Substitutions in a minibinder against an Oenococcus oeni RelE/ParE toxin

The target was a RelE/ParE family toxin from a type II toxin-antitoxin system of Oenococcus oeni. Its binding site combined an N-terminal strand, a hydrophobic patch and a C-terminal helix rich in charged residues.

Target sequence: MLNFIFPASFNKKWRSLDLNDSDKEDLKYLIANYVKNVPLNDKGQKFPGDVIRKTAGAIKYRYAPSNTNQGKSGSYRIIYFIYSEDGQNVYFLDIYPKNVKENLTDEEENKIKVFIKKFKKELRKRRK

Starting 64-residue minibinder: QELEEALAVEPSNPDVDPEEEAIFAILYYFIFLGGGGSSVSMEELLRYARRDPREFLRLIRRRR

Co-folded model of the target and the binder:
């Protein structure tokens, strides 16, 4: 039902933060479990995290790995967005540790907005 | 080669529309990764992805 899409650069950041494949499966499970327990109204609030208002729909999710323990007990921010067609596709955009960045800069938010608006526009243009 | 690696994505389910996935990969590369060093424009890649999205994805899906 949910499809999780990870760009290569996201995966490189993931590994550079000492997160492994088991942690990635943990992340997918946490999101899927949250979604399963919420009504089917698609307003971003059906997905975990907080909508970033100036991005046209990106979500900032506070991720704490369930089984990371020793030396890797930090908390992370994951930026993702959802596109619905017949299923729900979860597109991951970025990850960073909580202590590196409190909020995205205006420039970062604008890039995400430009991306999401362009993505939706391109998909609406196909095959008229 | 390096363009193919920069565009790589890892879908968890093959049911994602190939055109949608291709458009995501192209836009991610040009908007977030700067698109620098590429001799091919974003518009050219978007046109290719619309014409033959499965072939496009076949070229970039080959990461581990």
């Amino acid at each position: 039902m949910l499809n999780f899409i990870f760009p290569a650069s996201f995966n490189k950041k993931w590994r550079s933060l000492d997160l492994n494949d088991s942690d990635k499966e943990d992340l997918k499970y946490l999101i899927a479990n949250y979604v399963k327990n919420v009504p089917l109204n698609d307003k971003g609030q059906k997905f975990p995290g907080d909508v970033i208002r100036k991005t046209a729909g990106a979500i900032k999710y506070r991720y704490a790995p369930s089984n990371t323990n020793q030396g890797k007990s930090g908390s992370y921010r994951i930026i993702y967005f959802i596109y619905s067609e017949d299923g729900q596709n979860v597109y991951f955009l970025d990850i960073y540790p909580k202590n590196v960045k409190e909020n995205l800069t205006d420039e970062e938010e604008n890039k995400i907005k430009v991306f999401i608006k362009k993505f939706k526009k391109e998909l609406r243009k196909r095959r008229k | 080669q390096e363009l193919e690696e920069a565009l790589a994505v890892e879908p968890s389910n093959p049911d994602v529309d190939p055109e949608e996935e291709a458009i995501f990969a192209i836009l991610y590369y040009f908007i977030f990764l700067g698109g620098g060093g590429s001799s091919v424009s974003m518009e050219e890649l978007l046109r290719y992805a619309r014409r033959d999205p499965r072939e496009f994805l076949r070229l970039i899906r080959r990461r581990r």

A binder loop ran along target Asn3 to Ala8, the binder's second helix covered the patch around target Tyr91, Phe115 and Phe119, and its third helix faced target Lys118 and Glu122. Each round modified the best design so far, called the baseline. All structures and binding changes described here were computed, not measured.

Round 1. The L7M+Y28F+L33A variant was predicted to bind about as well as the starting design. In the second helix, Phe28 kept the tyrosine's packing against target Pro7 and Leu93 but, lacking a hydroxyl, lost its hydrogen bonds to Ser9 and the Leu93 backbone. Ala33 gave up a marginal contact with target Ser9, and position 7 stayed outside the interface. The baseline was unchanged.

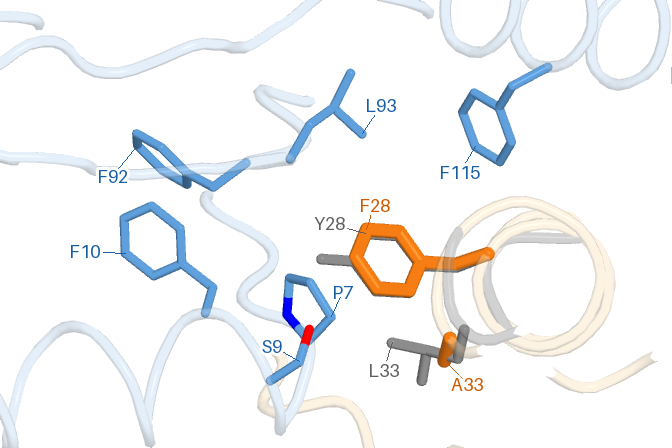
Y28F and L33A near target Pro7, Ser9 and Leu93, with old side chains in gray, new ones in orange and target residues in blue. Dashes in these pictures mark polar contacts in a single prediction; only those that persist from model to model count as bonds in the text.

Round 2. Taken together, E2S+M42E+R64Q appeared to favor binding in the model. Met42, in the third helix, had only grazed target Lys118, whereas Glu42 formed a salt bridge with it. Positions 2 and 64 made no lasting contacts, and binder Ser12 lost some contact with target Phe4. The new charge pair was a plausible cause, though it was not tested alone. All three substitutions were carried forward.

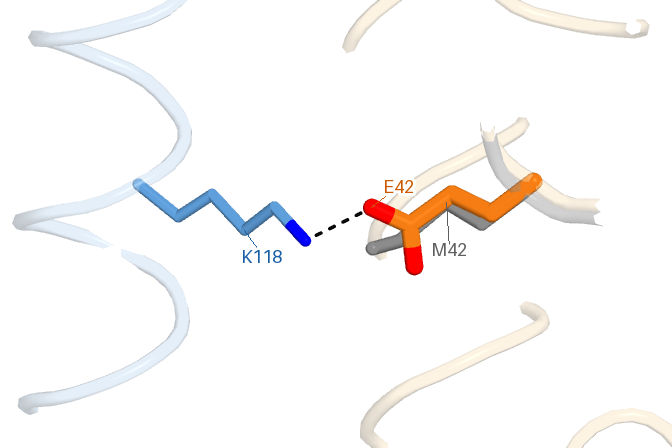
M42E beside target Lys118.

Round 3. Against the baseline, the Y28F variant tied on predicted affinity. The ring again rested on target Pro7 and Leu93 without hydrogen bonding, and binder Phe32 lost its contact with Leu93. An interface hydrogen bond often just replaces one to water, which may explain why the hydroxyl mattered little. Tyr28 stayed.

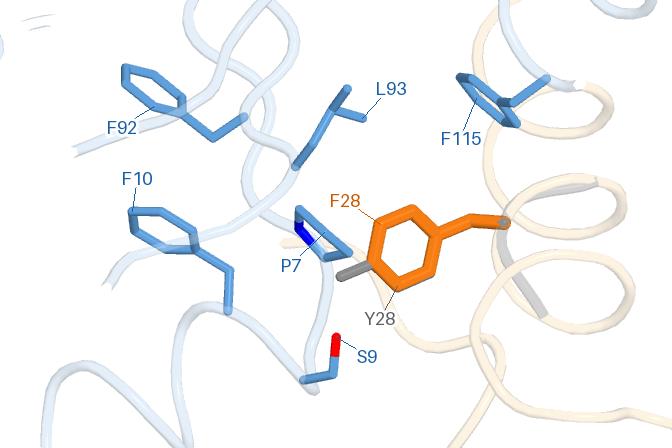
Y28F near target Pro7, Ser9 and Leu93.

Round 4. Introduced into the binder loop, E10V was a neutral change for modelled binding. Valine lost the salt bridge to target Lys24, the hydrogen bond to Asn11 and the packing against Phe6. It kept the backbone hydrogen bond to Phe6, suggesting that the main chain mattered more here than the side chain. Glu10 was retained.

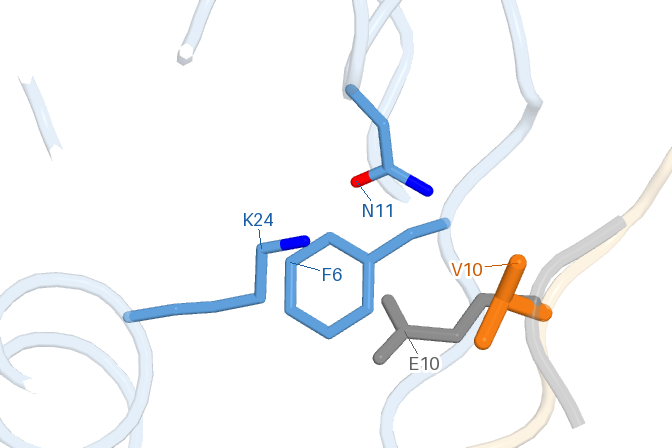
E10V with target Phe6, Asn11 and Lys24.

Round 5. E21V left the design a stronger predicted binder. Glu21, in the second helix, had brushed target Ile5 and Tyr91, and valine brushed only Tyr91. Elsewhere, binder Ser12 regained its contacts with target Phe4, while Asn13 stopped packing against target Asn3. The direct contacts explained little, but removing a charge from the edge of a hydrophobic patch may have made that edge easier to bury. Val21 joined the baseline.

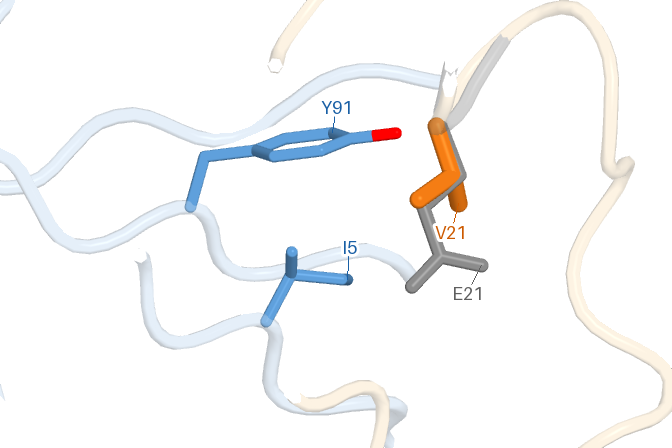
E21V near target Ile5 and Tyr91.

Round 6. The L46N variant, set against the baseline, was predicted to be a far weaker binder. Leu46, in the third helix, had lain against target Glu122, which asparagine scarcely reached. A new contact between binder Ile23 and target Leu123 did not compensate. Leucine can cover the nonpolar stem of a glutamate and favors a helix more than asparagine does, so both packing and helix stability may have suffered. Leu46 stayed.

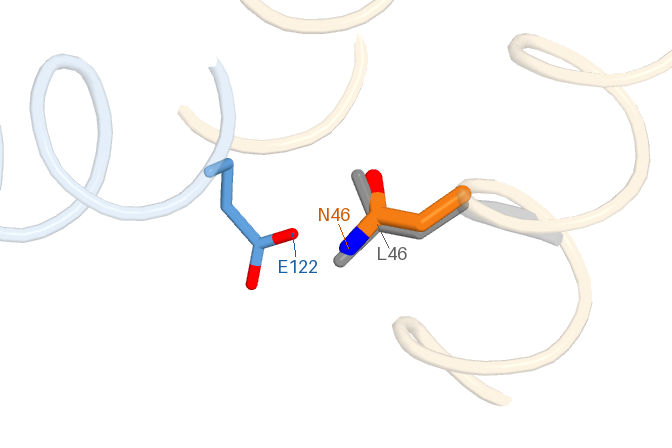
L46N beside target Glu122.

Round 7. Taken on its own, A8G appeared neutral for computed binding. This binder loop residue kept its main-chain hydrogen bond to the target's own Ala8, an interaction that needs no side chain. The substitution was not adopted.

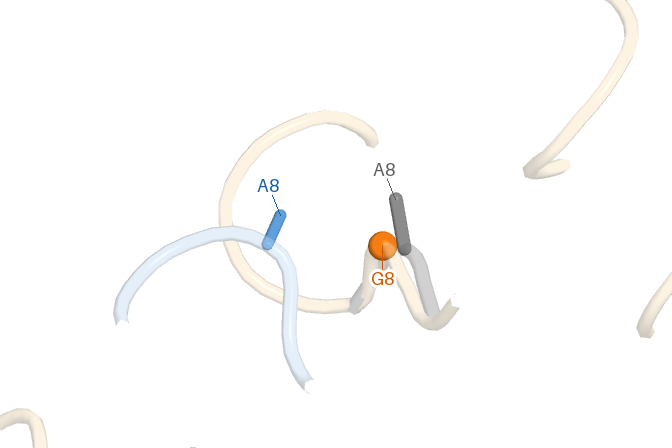
Binder A8G opposite target Ala8.

Round 8. The I31Y variant matched the baseline on predicted affinity. Ile31, in the second helix, had touched target Lys111, Val114 and Phe115, and tyrosine traded Lys111 for Lys118. The larger side chain seemed to redistribute packing without improving it, and Ile31 remained.

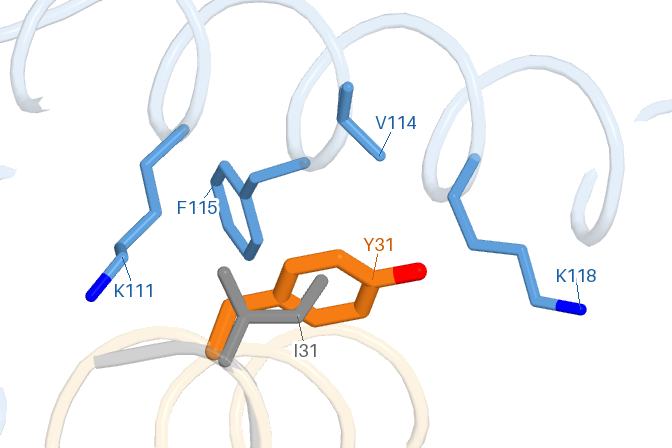
I31Y among target Lys111, Val114, Phe115 and Lys118.

Round 9. Introduced into the second helix, L27V made little difference to predicted binding. The shorter valine still met target Phe115 and Lys118 but no longer reached Phe119. New packing of binder Val21 against target Ile5, and of binder Arg50 against target Lys125, may have offset the loss. Leu27 was kept.

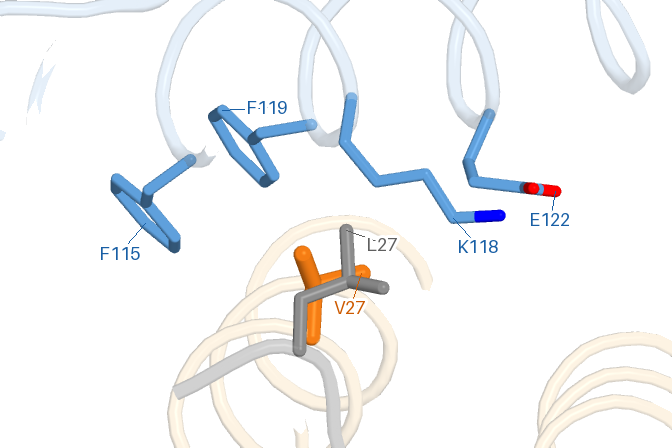
L27V with target Phe115, Lys118, Phe119 and Glu122.

Round 10. S12D+D15N+R61K left the design an equally good binder in the model. In the loop, Asp12 preserved serine's contacts with target Phe4 and added a salt bridge to Lys28, while positions 15 and 61 made no lasting contact. Pairing charges costs them some hydration, which may have cancelled the benefit. The baseline stood.

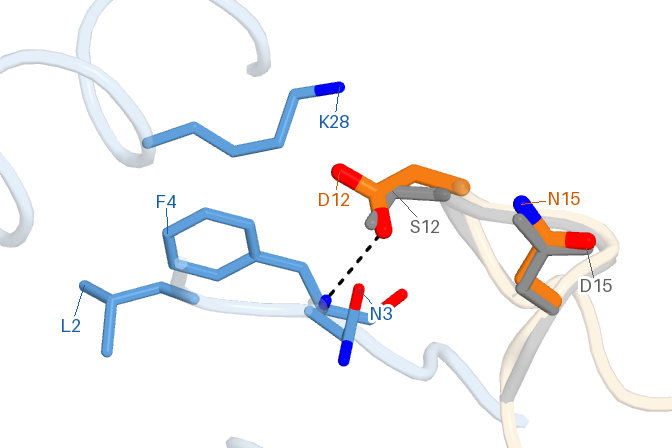
S12D and D15N with target Leu2, Asn3, Phe4 and Lys28.

Round 11. The E19K variant was predicted to be equivalent to the baseline as a binder. Glu19, early in the second helix, had both packed against target Arg126 and formed a salt bridge with it. Lysine kept the packing but brought like charges together, which such flexible side chains could perhaps accommodate. Glu19 stayed.

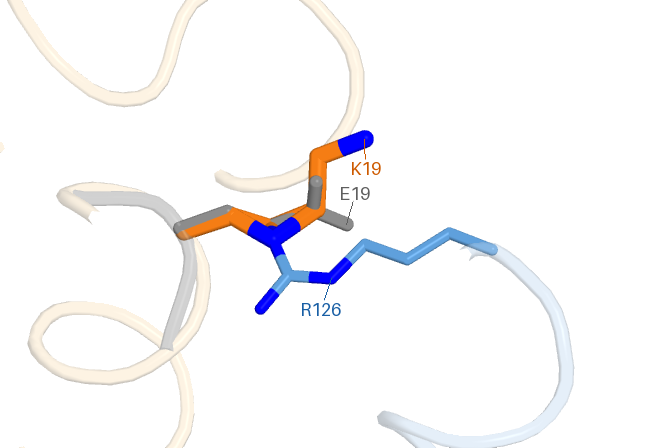
E19K beside target Arg126.

Round 12. Together, E20M+F24L+L33N appeared to strongly disfavor binding in the model. In the second helix, Phe24 had nestled among target Ile5, Pro7, Phe81, Tyr91, Leu93, Phe115 and Phe119, whereas leucine reached only Tyr91, Phe115 and Phe119. Met20 still packed but lost glutamate's hydrogen bonds to target Asn89 and Tyr91, and Asn33 swapped packing for a hydrogen bond at target Ser9. An underfilled hydrophobic pocket was a plausible cause, but no substitution was isolated. All were discarded.

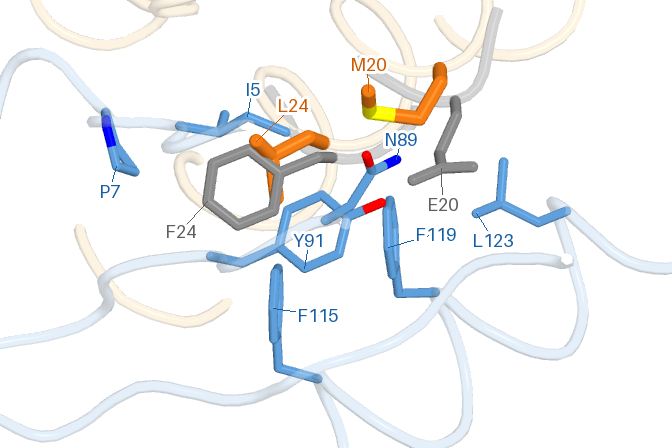
E20M and F24L among target Ile5, Pro7, Asn89, Tyr91, Phe115, Phe119 and Leu123.

Round 13. Against the baseline, the E19F variant tied on computed affinity. Phenylalanine gave up the salt bridge to target Arg126 but lay against both Arg126 and Leu123. As with lysine, the result suggested that this charge pair was dispensable. The baseline kept Glu19.

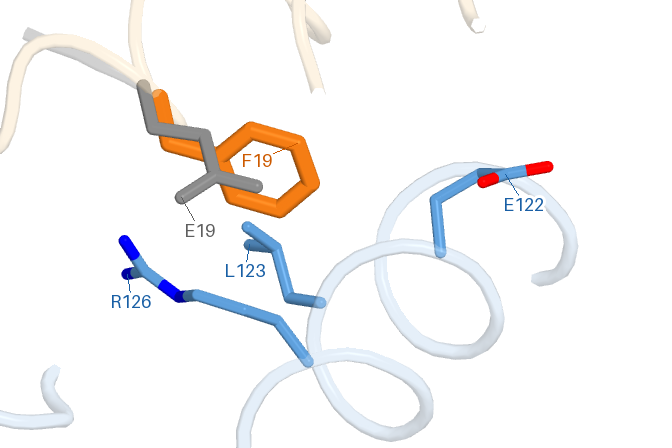
E19F near target Glu122, Leu123 and Arg126.

Round 14. Introduced into the loop, P11V was an improvement for predicted binding. Proline had only skimmed target Phe4 and Ile5, whereas valine packed against Ile5. Binder Val9 and Val21 also gained contact with Ile5, as did binder Asn13 with target Asn3. Valine suits an extended backbone and may have helped the loop settle along the target strand. It was carried forward.

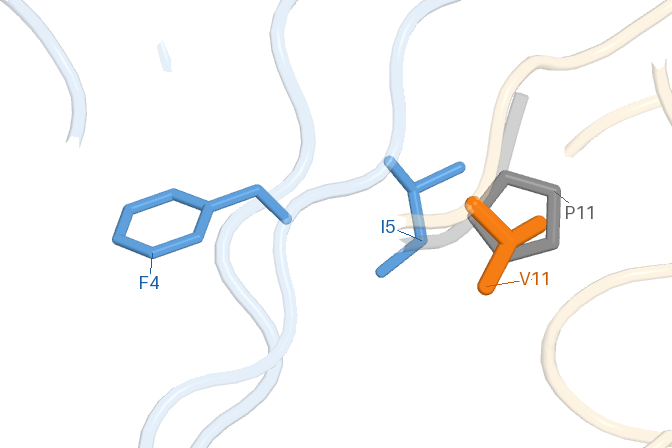
P11V beside target Phe4 and Ile5.

Round 15. N13H+E20L+L46Y left predicted binding about where it had been. In the loop, His13 exchanged a hydrogen bond to target Asn3 for one to the Leu2 backbone and added packing against Met1. Leu20 lost glutamate's hydrogen bonds and aromatic neighbors, touching only target Ser84 and Leu123. Tyr46 maintained packing against target Glu122, consistent with a need for bulk there. Gains and losses may have cancelled, and none of the three was kept.

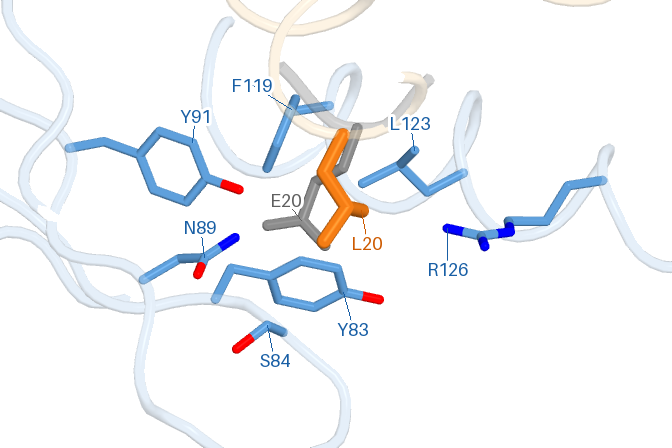
E20L with target Tyr83, Ser84, Asn89, Tyr91, Phe119 and Leu123.

Round 16. As a pair, G36E+R63V appeared to favor computed binding. Neither loop position made lasting contact with the target before or after, and binder Ser12 lost its hold on target Phe4, so the contacts did not explain the gain. Both substitutions lowered the binder's net charge, which might suit a site rich in lysine. Both entered the baseline.

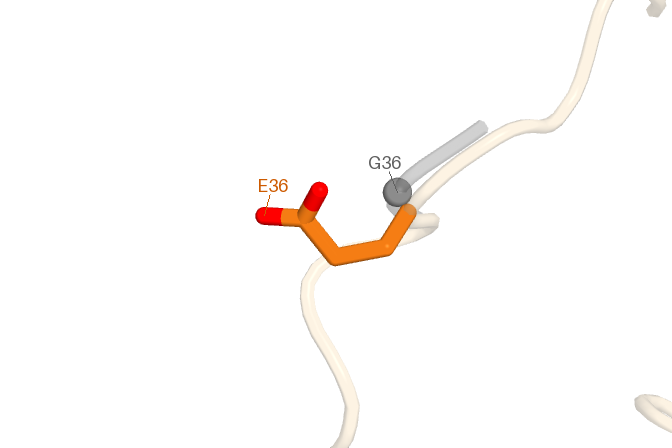
G36E, with no target residue near enough to be drawn.

Round 17. The L46N variant, set against the updated baseline, was again predicted to be a far weaker binder. Asn46 lost contact with target Glu122, and the binder shifted on the target. Binder Asp17 lost its salt bridge to target Arg126, Glu19 its packing there, and Val21 its contact with target Ile5. Leu46 therefore seemed to help position the wider interface, and it was retained.

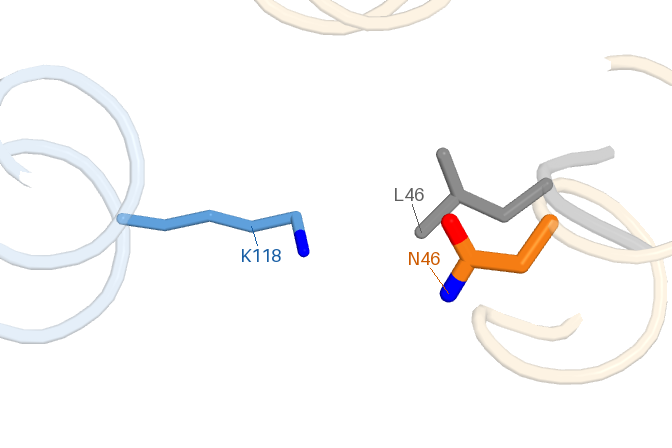
L46N with target Lys118, the previous binder overlaid on the new pose.

The best design came from round 16 and carried E2S+P11V+E21V+G36E+M42E+R63V+R64Q. It was predicted to bind far better than the starting design, and its interface was modelled with confidence.

Final sequence: QSLEEALAVEVSNPDVDPEEVAIFAILYYFIFLGGEGSSVSEEELLRYARRDPREFLRLIRRVQ

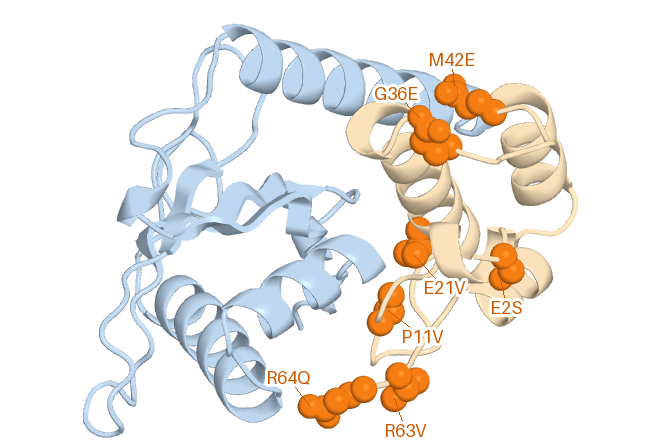
The final complex, with the target in pale blue, the binder in pale orange and side chains that differ from the start as orange spheres.

The predictions favored a hydrophobic face on the binder's second helix. Phe24 sat at its center, with Ile23, Leu27, Tyr28, Ile31 and Phe32 covering the target surface around Pro7, Leu93, Phe115 and Phe119. Binder positions 27, 28 and 31 tolerated the other largely nonpolar side chains tried. Near target Ile5, valine was favored at binder positions 11 and 21, the only gains traced to single substitutions. Along the target's C-terminal helix, the predictions favored a bulky, mostly nonpolar residue at binder position 46 against Glu122 and, less certainly, an acidic one at position 42 opposite Lys118.

The changes to avoid were asparagine at position 46 and the combination that shrank Phe24 while replacing Glu20 and Leu33. Binder positions 8 and 10 tolerated substitutions that preserved their backbone hydrogen bonds, and salt bridges at positions 10, 12 and 19 made little apparent difference. Overall, predicted binding rewarded well-placed nonpolar side chains more reliably than added polar contacts.